User: The target is a thioesterase family protein from Bacteroidota: MNKFQLKIKPKASDFDAMDHINNVVYLQWVQDVAEAHWKHISGENDDQINLWVALRHEIDYKKEIKPDEKIVAETWVNSMEGVRSERMTRIFNPETDQTKAEARTFWCLLDAKSKRPKRIPEEMKRRYGTI

The starting nanobody, numbered sequentially rather than by an antibody scheme, is: QVQLVETGGGLVQAGGSLRLSCVASGGTISSYSMGWFRQAPGKERDFVAGIRADDGSTYYQDSVKGRFTISRDNAKNTVYLQMNSLKPEDTAVYYCKALYLGDGLAGTLSIVWGRGTLVTVSS

The two are predicted to dock like this:
């Protein structure tokens, strides 16, 4: 499995009045790291022929993020079968290795022109490290 | 790419001292924040001590404050953990970690782990 990591810089607007990160912000970070991972492994024309859509997010909130804490989102594709992938994401403090949230996201690959589901190519599976 | 090798582990009596060393190769660690972690049998890996690249500030898990000291020698590309007043509860495999958090966007991040060194503290 090929893991990908993205630095997260929480904004002041991401915190509520109780100094807690708004739960929707975690979902935004899950999507951000997935998009960055796709850009990292994809070639020049891949966005012209491929479109990924999220089908389901499952997020567990573990520990609070304090202001000024360093945060990293780490993601990997756990499996790719047919037209769907299972993506895992860990949001954590890299200084202490403390996990803040964990997510599982199911994605579907579409043909960018027809918008119909298409089978995940073996080369894409190799780039993500599922084979 | 940076690689980390820990040395200095061994068997020591309670109340004793050890100094762990973490030597980096394949790159310099002067711009890396460094940390020590430990894993006791059957437990998750726990944070022990860290030293930040940007300002040299140190931070410690509460259970080791006053007993352990993290330091670095950039000329020797080495990080140390001085462990004093050792207790049986300190028995673990100790891991060194290098962390690079650049000021830019994604792709300027690196996390590297060492292979570990065993510390056994006998009562």
């Amino acid at each position: 499995m090929n893991k990908f990591q993205l630095k997260i810089k929480p904004k002041a607007s991401d915190f509520d009045a109780m100094d807690h990160i708004n739960n929707v912000v975690y979902l935004q970070w899950v999507q951000d790291v997935a998009e960055a991972h796709w850009k990292h492994i994809s070639g020049e024309n891949d966005d012209q022929i491929n479109l990924w859509v999220a089908l389901r997010h499952e997020i567990d909130y573990k520990k609070e993020i304090k202001p000024d804490e360093k945060i990293v989102a780490e993601t990997w594709v756990n499996s790719m079968e047919g037209v769907r992938s299972e993506r895992m994401t860990r949001i954590f403090n890299p200084e202490t290795d403390q996990t803040k949230a964990e997510a599982r996201t199911f994605w579907c690959l579409l043909d960018a022109k027809s918008k119909r589901p298409k089978r995940i190519p073996e080369e894409m599976k190799r780039r993500y490290g599922t084979i | 790419q940076v690689q980390l090798v820990e040395t200095g582990g061994g068997l020591v009596q309670a109340g004793g001292s050890l100094r762990l060393s973490c030597v980096a190769s394949g790159g310099t660690i002067s711009s890396y924040s460094m940390g020590w972690f430990r894993q006791a049998p059957g437990k998750e890996r726990d944070f022990v001590a860290g030293i930040r690249a940007d300002d040299g500030s140190t931070y410690y898990q509460d259970s080791v404050k006053g007993r352990f000291t993290i330091s670095r020698d950039n000329a020797k590309n080495t990080v140390y953990l001085q462990m004093n007043s050792l207790k049986p509860e300190d028995t673990a495999v100790y891991y060194c970690k290098a962390l690079y958090l650049g000021d830019g966007l994604a792709g300027t991040l690196s996390i590297v782990w060492g292979r570990g060194t065993l510390v056994t503290v006998s009562s």

Expert: All structures and binding effects here are computed, not measured.

User: In the first trial, is the A53S and G56D variant predicted to bind less or more avidly than the starting template?

Expert: About equally avidly, so the template stays. Neither CDR2 position makes a lasting contact with the target before or after, which probably explains why the added hydroxyl and charge matter little.

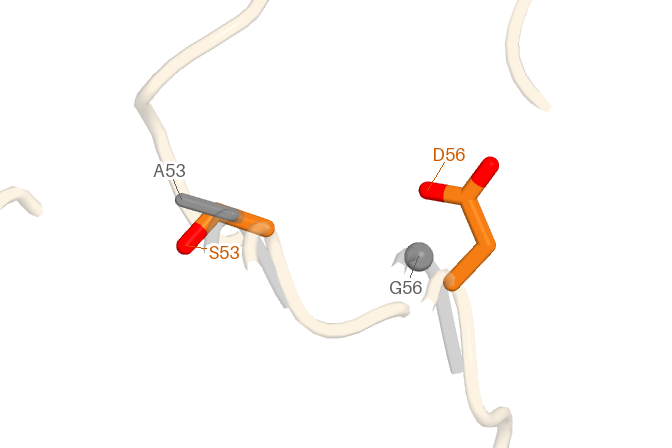
A53S and G56D, with old side chains gray and new ones orange; target residues, otherwise blue, are too distant to appear. In every panel, a dashed line is a polar contact in that particular model; the text counts only contacts that most of the models share.

User: Is the L101W and L105G variant predicted to bind more strongly?

Expert: Yes, it appears to bind more strongly in the model, and it becomes the template. In CDR3, L101 rests against target K7, K70 and P94. W101 keeps these, reaches target V72 and hydrogen-bonds through its backbone to K7. Binder position 105 only grazes K7 either way. The broad indole plausibly suits this patch of nonpolar groups and lysine stems, though the two substitutions are not tested separately.

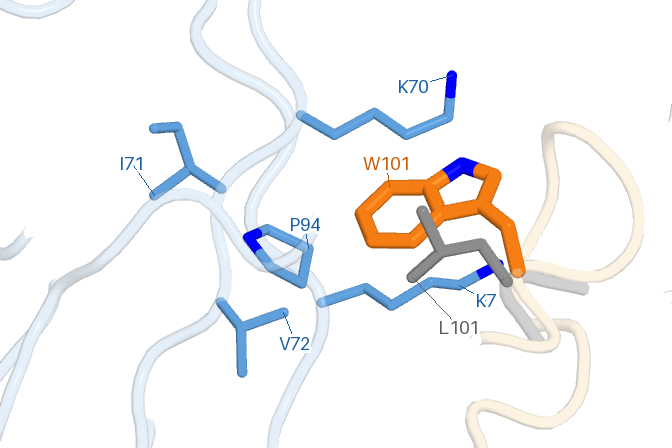
L101W beside target K7, K70, I71, V72 and P94.

User: With Y59N, is predicted binding tightened or loosened?

Expert: Seemingly neither, and the template keeps Y59. This CDR2 tyrosine only brushes target E95, while asparagine brushes target T96 instead. Trading one marginal contact for another apparently costs little.

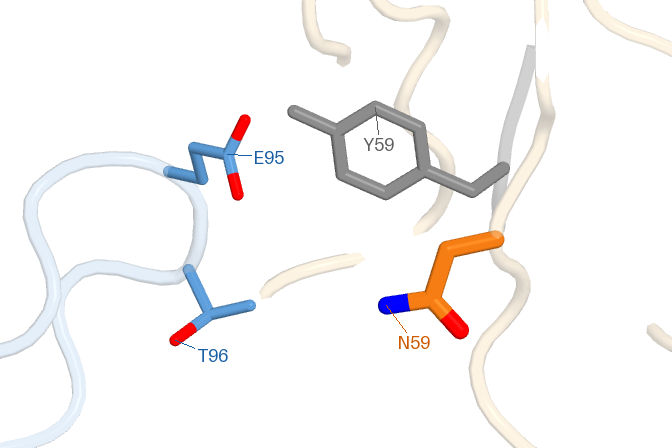
Y59N near target E95 and T96.

User: Would the G107Q and T108I variant be expected to bind less well than the template?

Expert: No, it is predicted to bind better, and both CDR3 substitutions carry forward. Neither old residue holds a steady contact. Now the pose shifts, Q107 skims target Q5, and I108 lies against target Q5, L6, K7 and V72, with a backbone hydrogen bond to Q5. Isoleucine's branched hydrocarbon seems well suited to this strand surface, although Q107 may contribute too.

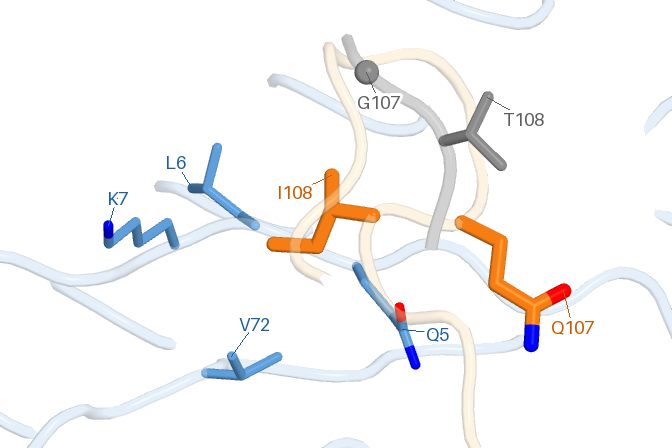
T108I and G107Q with target Q5, L6, K7 and V72, the old binder overlaid on the new pose.

User: Would D103E be a gain or a loss for binding?

Expert: A predicted loss, so D103 stays. Neither acid steadily contacts the target from this CDR3 position, leaving no direct explanation. Nearby, binder A106 loses its backbone pairing with target Q5 and its contact with target H40, so the longer side chain may act by rearranging the loop.

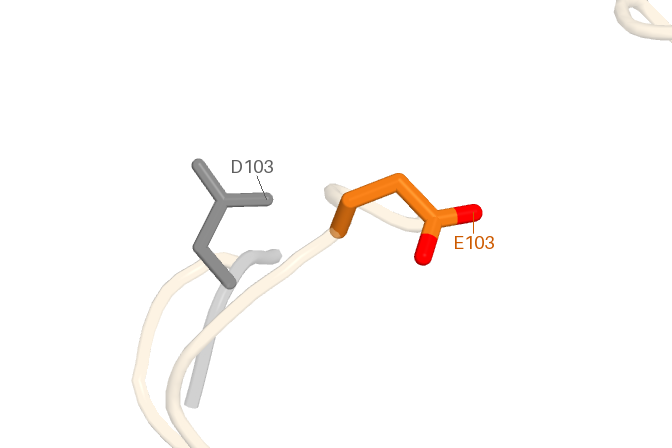
D103E, the old binder overlaid on the new pose, with no target residue close enough to show.

User: Does the K97W and L99H variant bind less or more avidly in the model?

Expert: Far less avidly, and it is set aside. In the template's CDR3, K97 hydrogen-bonds to the backbone of target P94 and forms a salt bridge with target D97, while L99 leans on target P94 and E95. The variant cannot be placed reliably on the target. Lost charge pairing or crowding by the rings could be responsible.

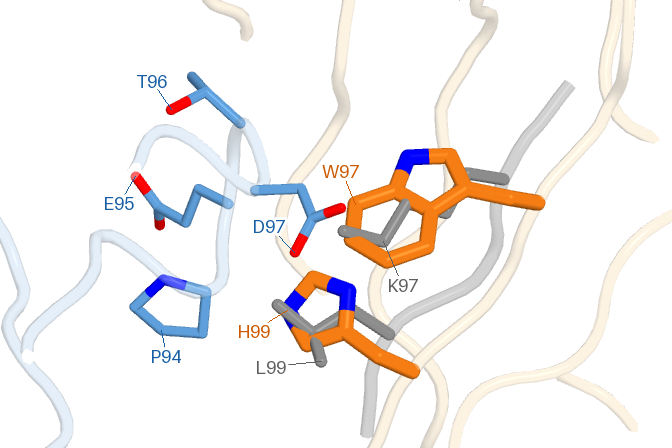
K97W and L99H with target P94, E95, T96 and D97.

User: Is the Y59F and A106V variant predicted to bind more strongly?

Expert: No, it appears weaker, so the template stands. F59 touches target E95, as Y59 does. In CDR3, A106 nestles against target F4 and H40 and pairs backbones with target Q5, whereas V106 meets target L6 and pairs with K7. The bulkier valine may push the loop along the strand, though the lost tyrosine hydroxyl could also matter.

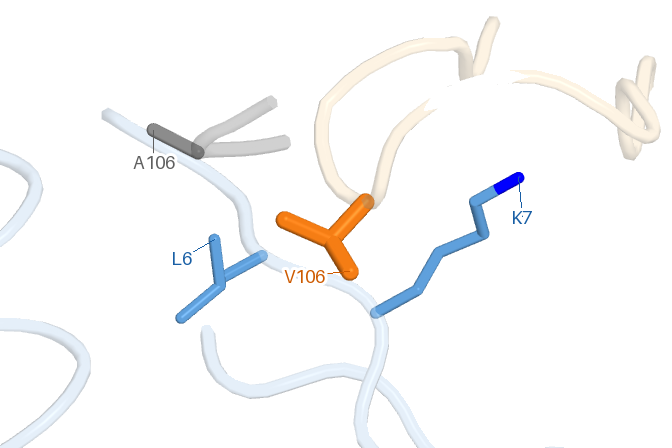
A106V with target L6 and K7, the old binder overlaid on the new pose.

User: With K97R and I108T, is modelled binding tightened or loosened?

Expert: Seemingly neither, and neither substitution is kept. R97 gives up the salt bridge to target D97 but bonds to the backbones of target P94 and E95. T108 exchanges isoleucine's packing for hydrogen bonds to target K7. The pose shifts and binder framework residue R45 pairs with target D97, so new polar contacts may offset the losses.

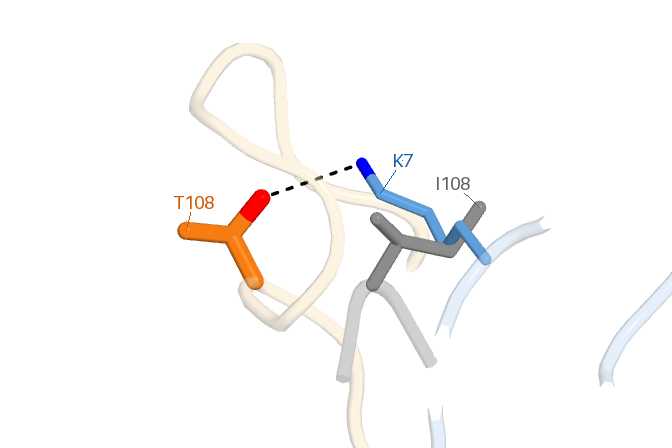
I108T with target K7, the old binder overlaid on the new pose.

User: Would the R52D and K97I variant bind less well than the template?

Expert: Yes, far less well by prediction, and it is dropped. The template's R52, in CDR2, lies against target K70 and forms a salt bridge with target E95, while K97 pairs with target D97. No dependable pose emerges for the variant. Removing both positive charges and adding a negative one probably suits this acidic loop poorly.

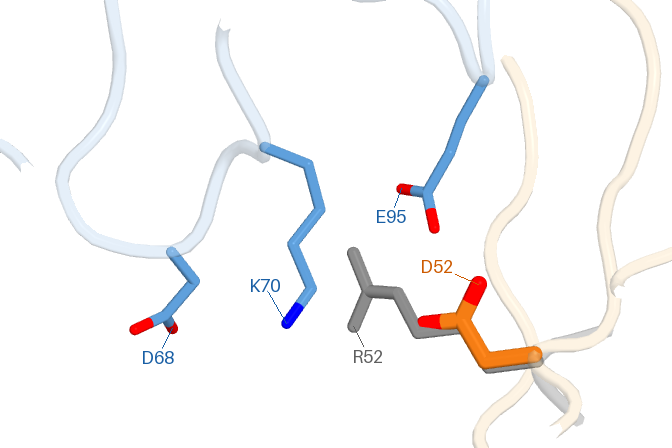
R52D with target D68, K70 and E95, the variant overlaid on the earlier pose.

User: Would G102R be a gain or a loss for binding?

Expert: A predicted gain, and R102 joins the template. Neither glycine nor arginine keeps a steady target contact at this CDR3 position, so the contacts do not explain the improvement.

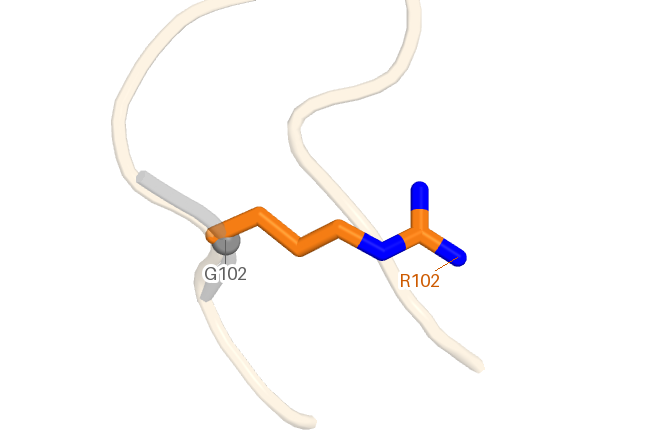
G102R, with no target residue near enough to draw.

User: Is the W101E and G105L variant expected to bind less or more avidly?

Expert: Less avidly, so the template is unchanged. E101 forms a salt bridge with target K7 but gives up tryptophan's contacts with target K70, V72 and P94. L105 settles against target F4, which glycine only grazes, while binder I108 loses target L6 and V72. The new contacts apparently cannot replace the broader nonpolar cover.

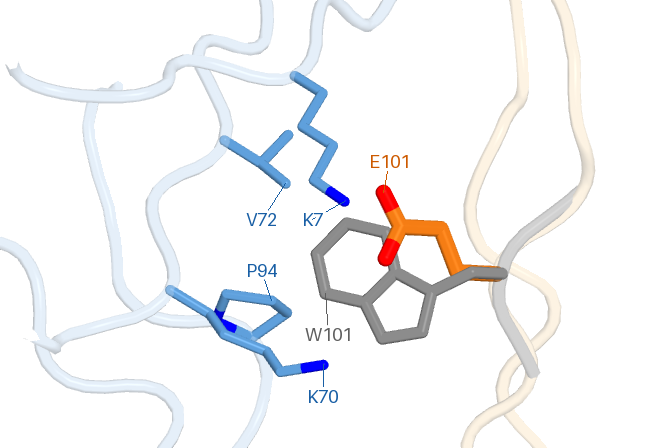
W101E with target K7, K70, V72 and P94.

User: Is the Y59H variant predicted to bind more strongly?

Expert: No, it appears comparable, and Y59 stays. Histidine loses tyrosine's contact with target E95, but binder framework residue F47 picks one up. As with Y59N, this suggests a tolerant position at the interface's edge.

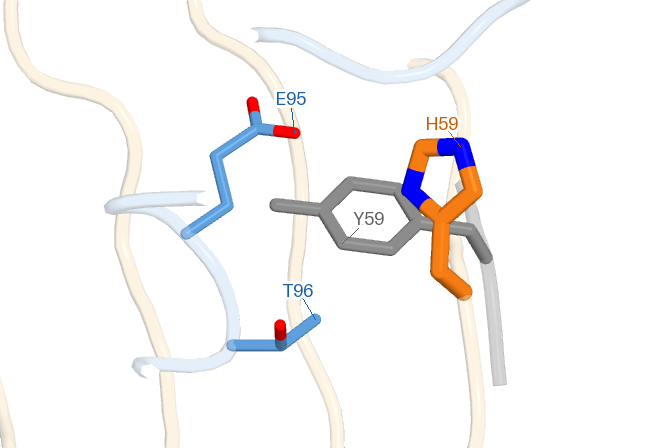
Y59H near target E95 and T96.

User: With L109E, is predicted binding tightened or loosened?

Expert: Greatly loosened, by the look of it, so L109 stays. This CDR3 leucine sits against target Q5, V72, F92 and P94, with a backbone hydrogen bond to Q5. Glutamate holds none of these, and binder A106 loses its backbone pairing with Q5. Burying a charge on this largely hydrophobic patch is probably too costly.

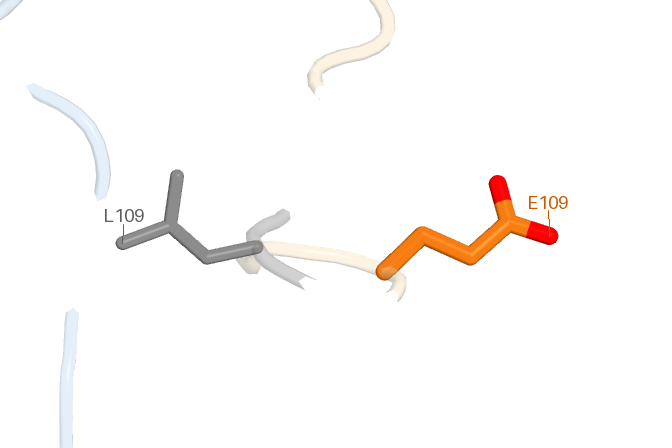
L109E, the old binder overlaid on the new pose, with no target residue close enough to show.

User: Would the I108N variant bind less well than the template?

Expert: Yes, far less well in the model, so I108 is retained. Asparagine loses the contacts with target Q5, L6, K7 and V72, and binder K97 loses its salt bridge too. The two side chains are similar in size, so this lone substitution suggests that isoleucine's nonpolar character and shape help anchor the loop.

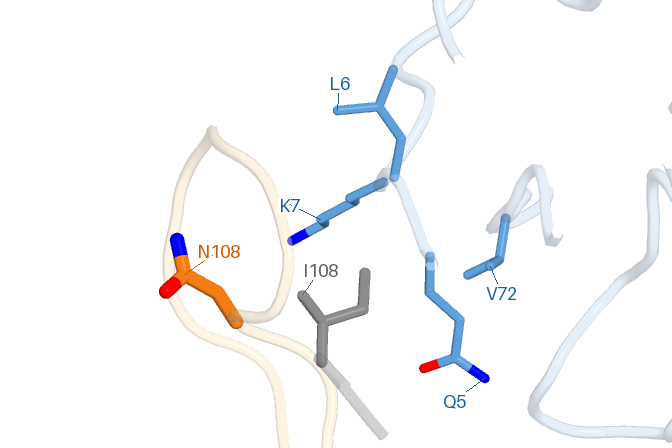
I108N with target Q5, L6, K7 and V72.

User: Would L99V with I108H be a gain or a loss?

Expert: A large predicted loss, and neither is kept. The shorter V99 still touches target P94 but no longer E95. H108 loses isoleucine's hold on target Q5, L6, K7 and V72. That echoes I108N and hints that a polar ring fits poorly here, though L99V may share the blame.

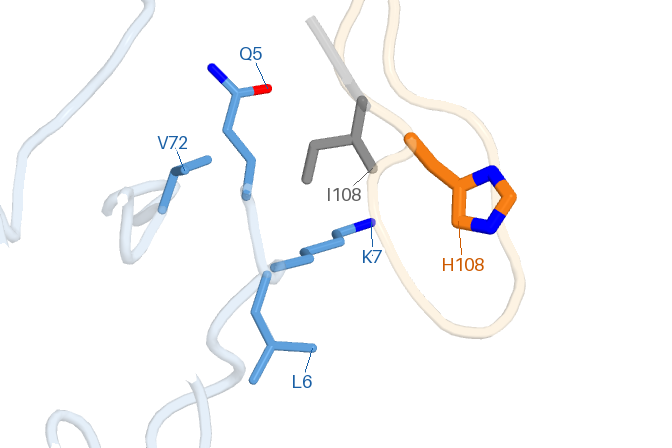
I108H with target Q5, L6, K7 and V72.

User: Is the Y59D and L109G variant predicted to bind less or more avidly?

Expert: Far less avidly, so the template stands. D59 leaves target E95 and just brushes target T96. G109 has no side chain to cover target V72, F92 and P94, and its backbone bond to target Q5 goes too. Given L109E, losing leucine is the likelier cause, but an acid near E95 may also hurt.

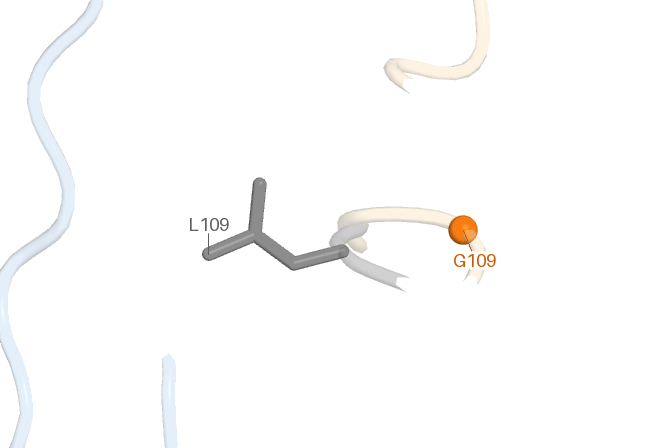
L109G, the old binder overlaid on the new pose, with no target residue near enough to draw.

User: Is the W101L and L109P variant predicted to bind more strongly?

Expert: No, it appears far weaker and is not kept. In a shifted pose, L101 retains target K7 and K70 but loses V72 and P94. P109 touches target Q5, L6 and V72 but loses F92, P94 and the backbone bond to Q5. Proline's missing amide hydrogen and the smaller side chain at 101 could both contribute.

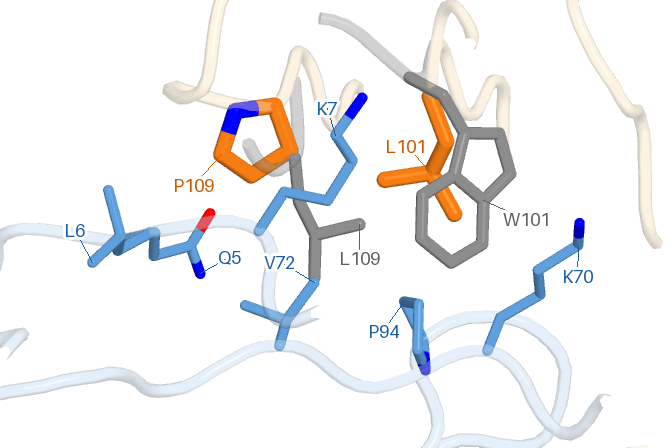
L109P and W101L with target Q5, L6, K7, K70, V72 and P94, the old binder overlaid on the new pose.

User: Which design comes out best overall?

Expert: The template carrying L101W, G102R, L105G, G107Q and T108I, which has a confidently modelled interface and is predicted to bind far better than the start: QVQLVETGGGLVQAGGSLRLSCVASGGTISSYSMGWFRQAPGKERDFVAGIRADDGSTYYQDSVKGRFTISRDNAKNTVYLQMNSLKPEDTAVYYCKALYWRDGGAQILSIVWGRGTLVTVSS

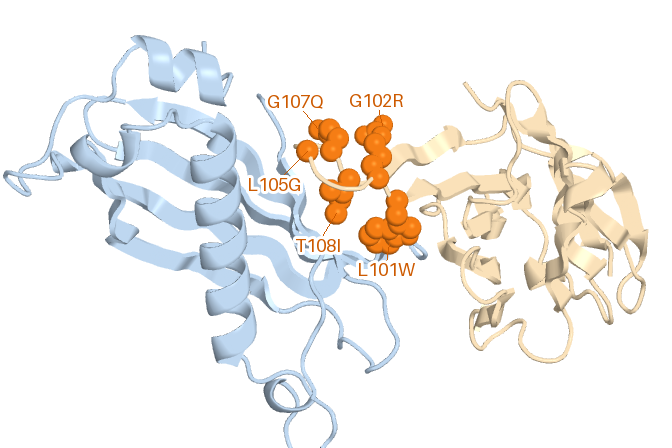
The final complex, target pale blue and binder pale orange, with side chains that differ from the start as orange spheres.

User: What does this target want from a binder?

Expert: The predictions favor a CDR3 that lays hydrophobic side chains across the target's strands: a broad aromatic at 101 over target K7, K70, V72 and P94, isoleucine at 108 along target Q5 to K7, and leucine at 109 against target V72, F92 and P94. The backbones of binder A106, I108 and L109 fasten to target Q5, and a small residue seems to suit 106.

They also favor positive charges facing the target's acidic loop, binder R52 for E95 and binder K97 for D97, with binder L99, F37 and F47 packing alongside. Binder R102 and D103 are preferred for reasons the direct contacts leave open, while 53, 56 and 59 tolerate some change.

They disfavor stripping both positive charges, putting rings at 97 and 99 together, or replacing L109 with an acid or, probably, glycine or proline. Polar residues at 108 are risky too: only threonine, alongside K97R and in a shifted pose, holds predicted binding level.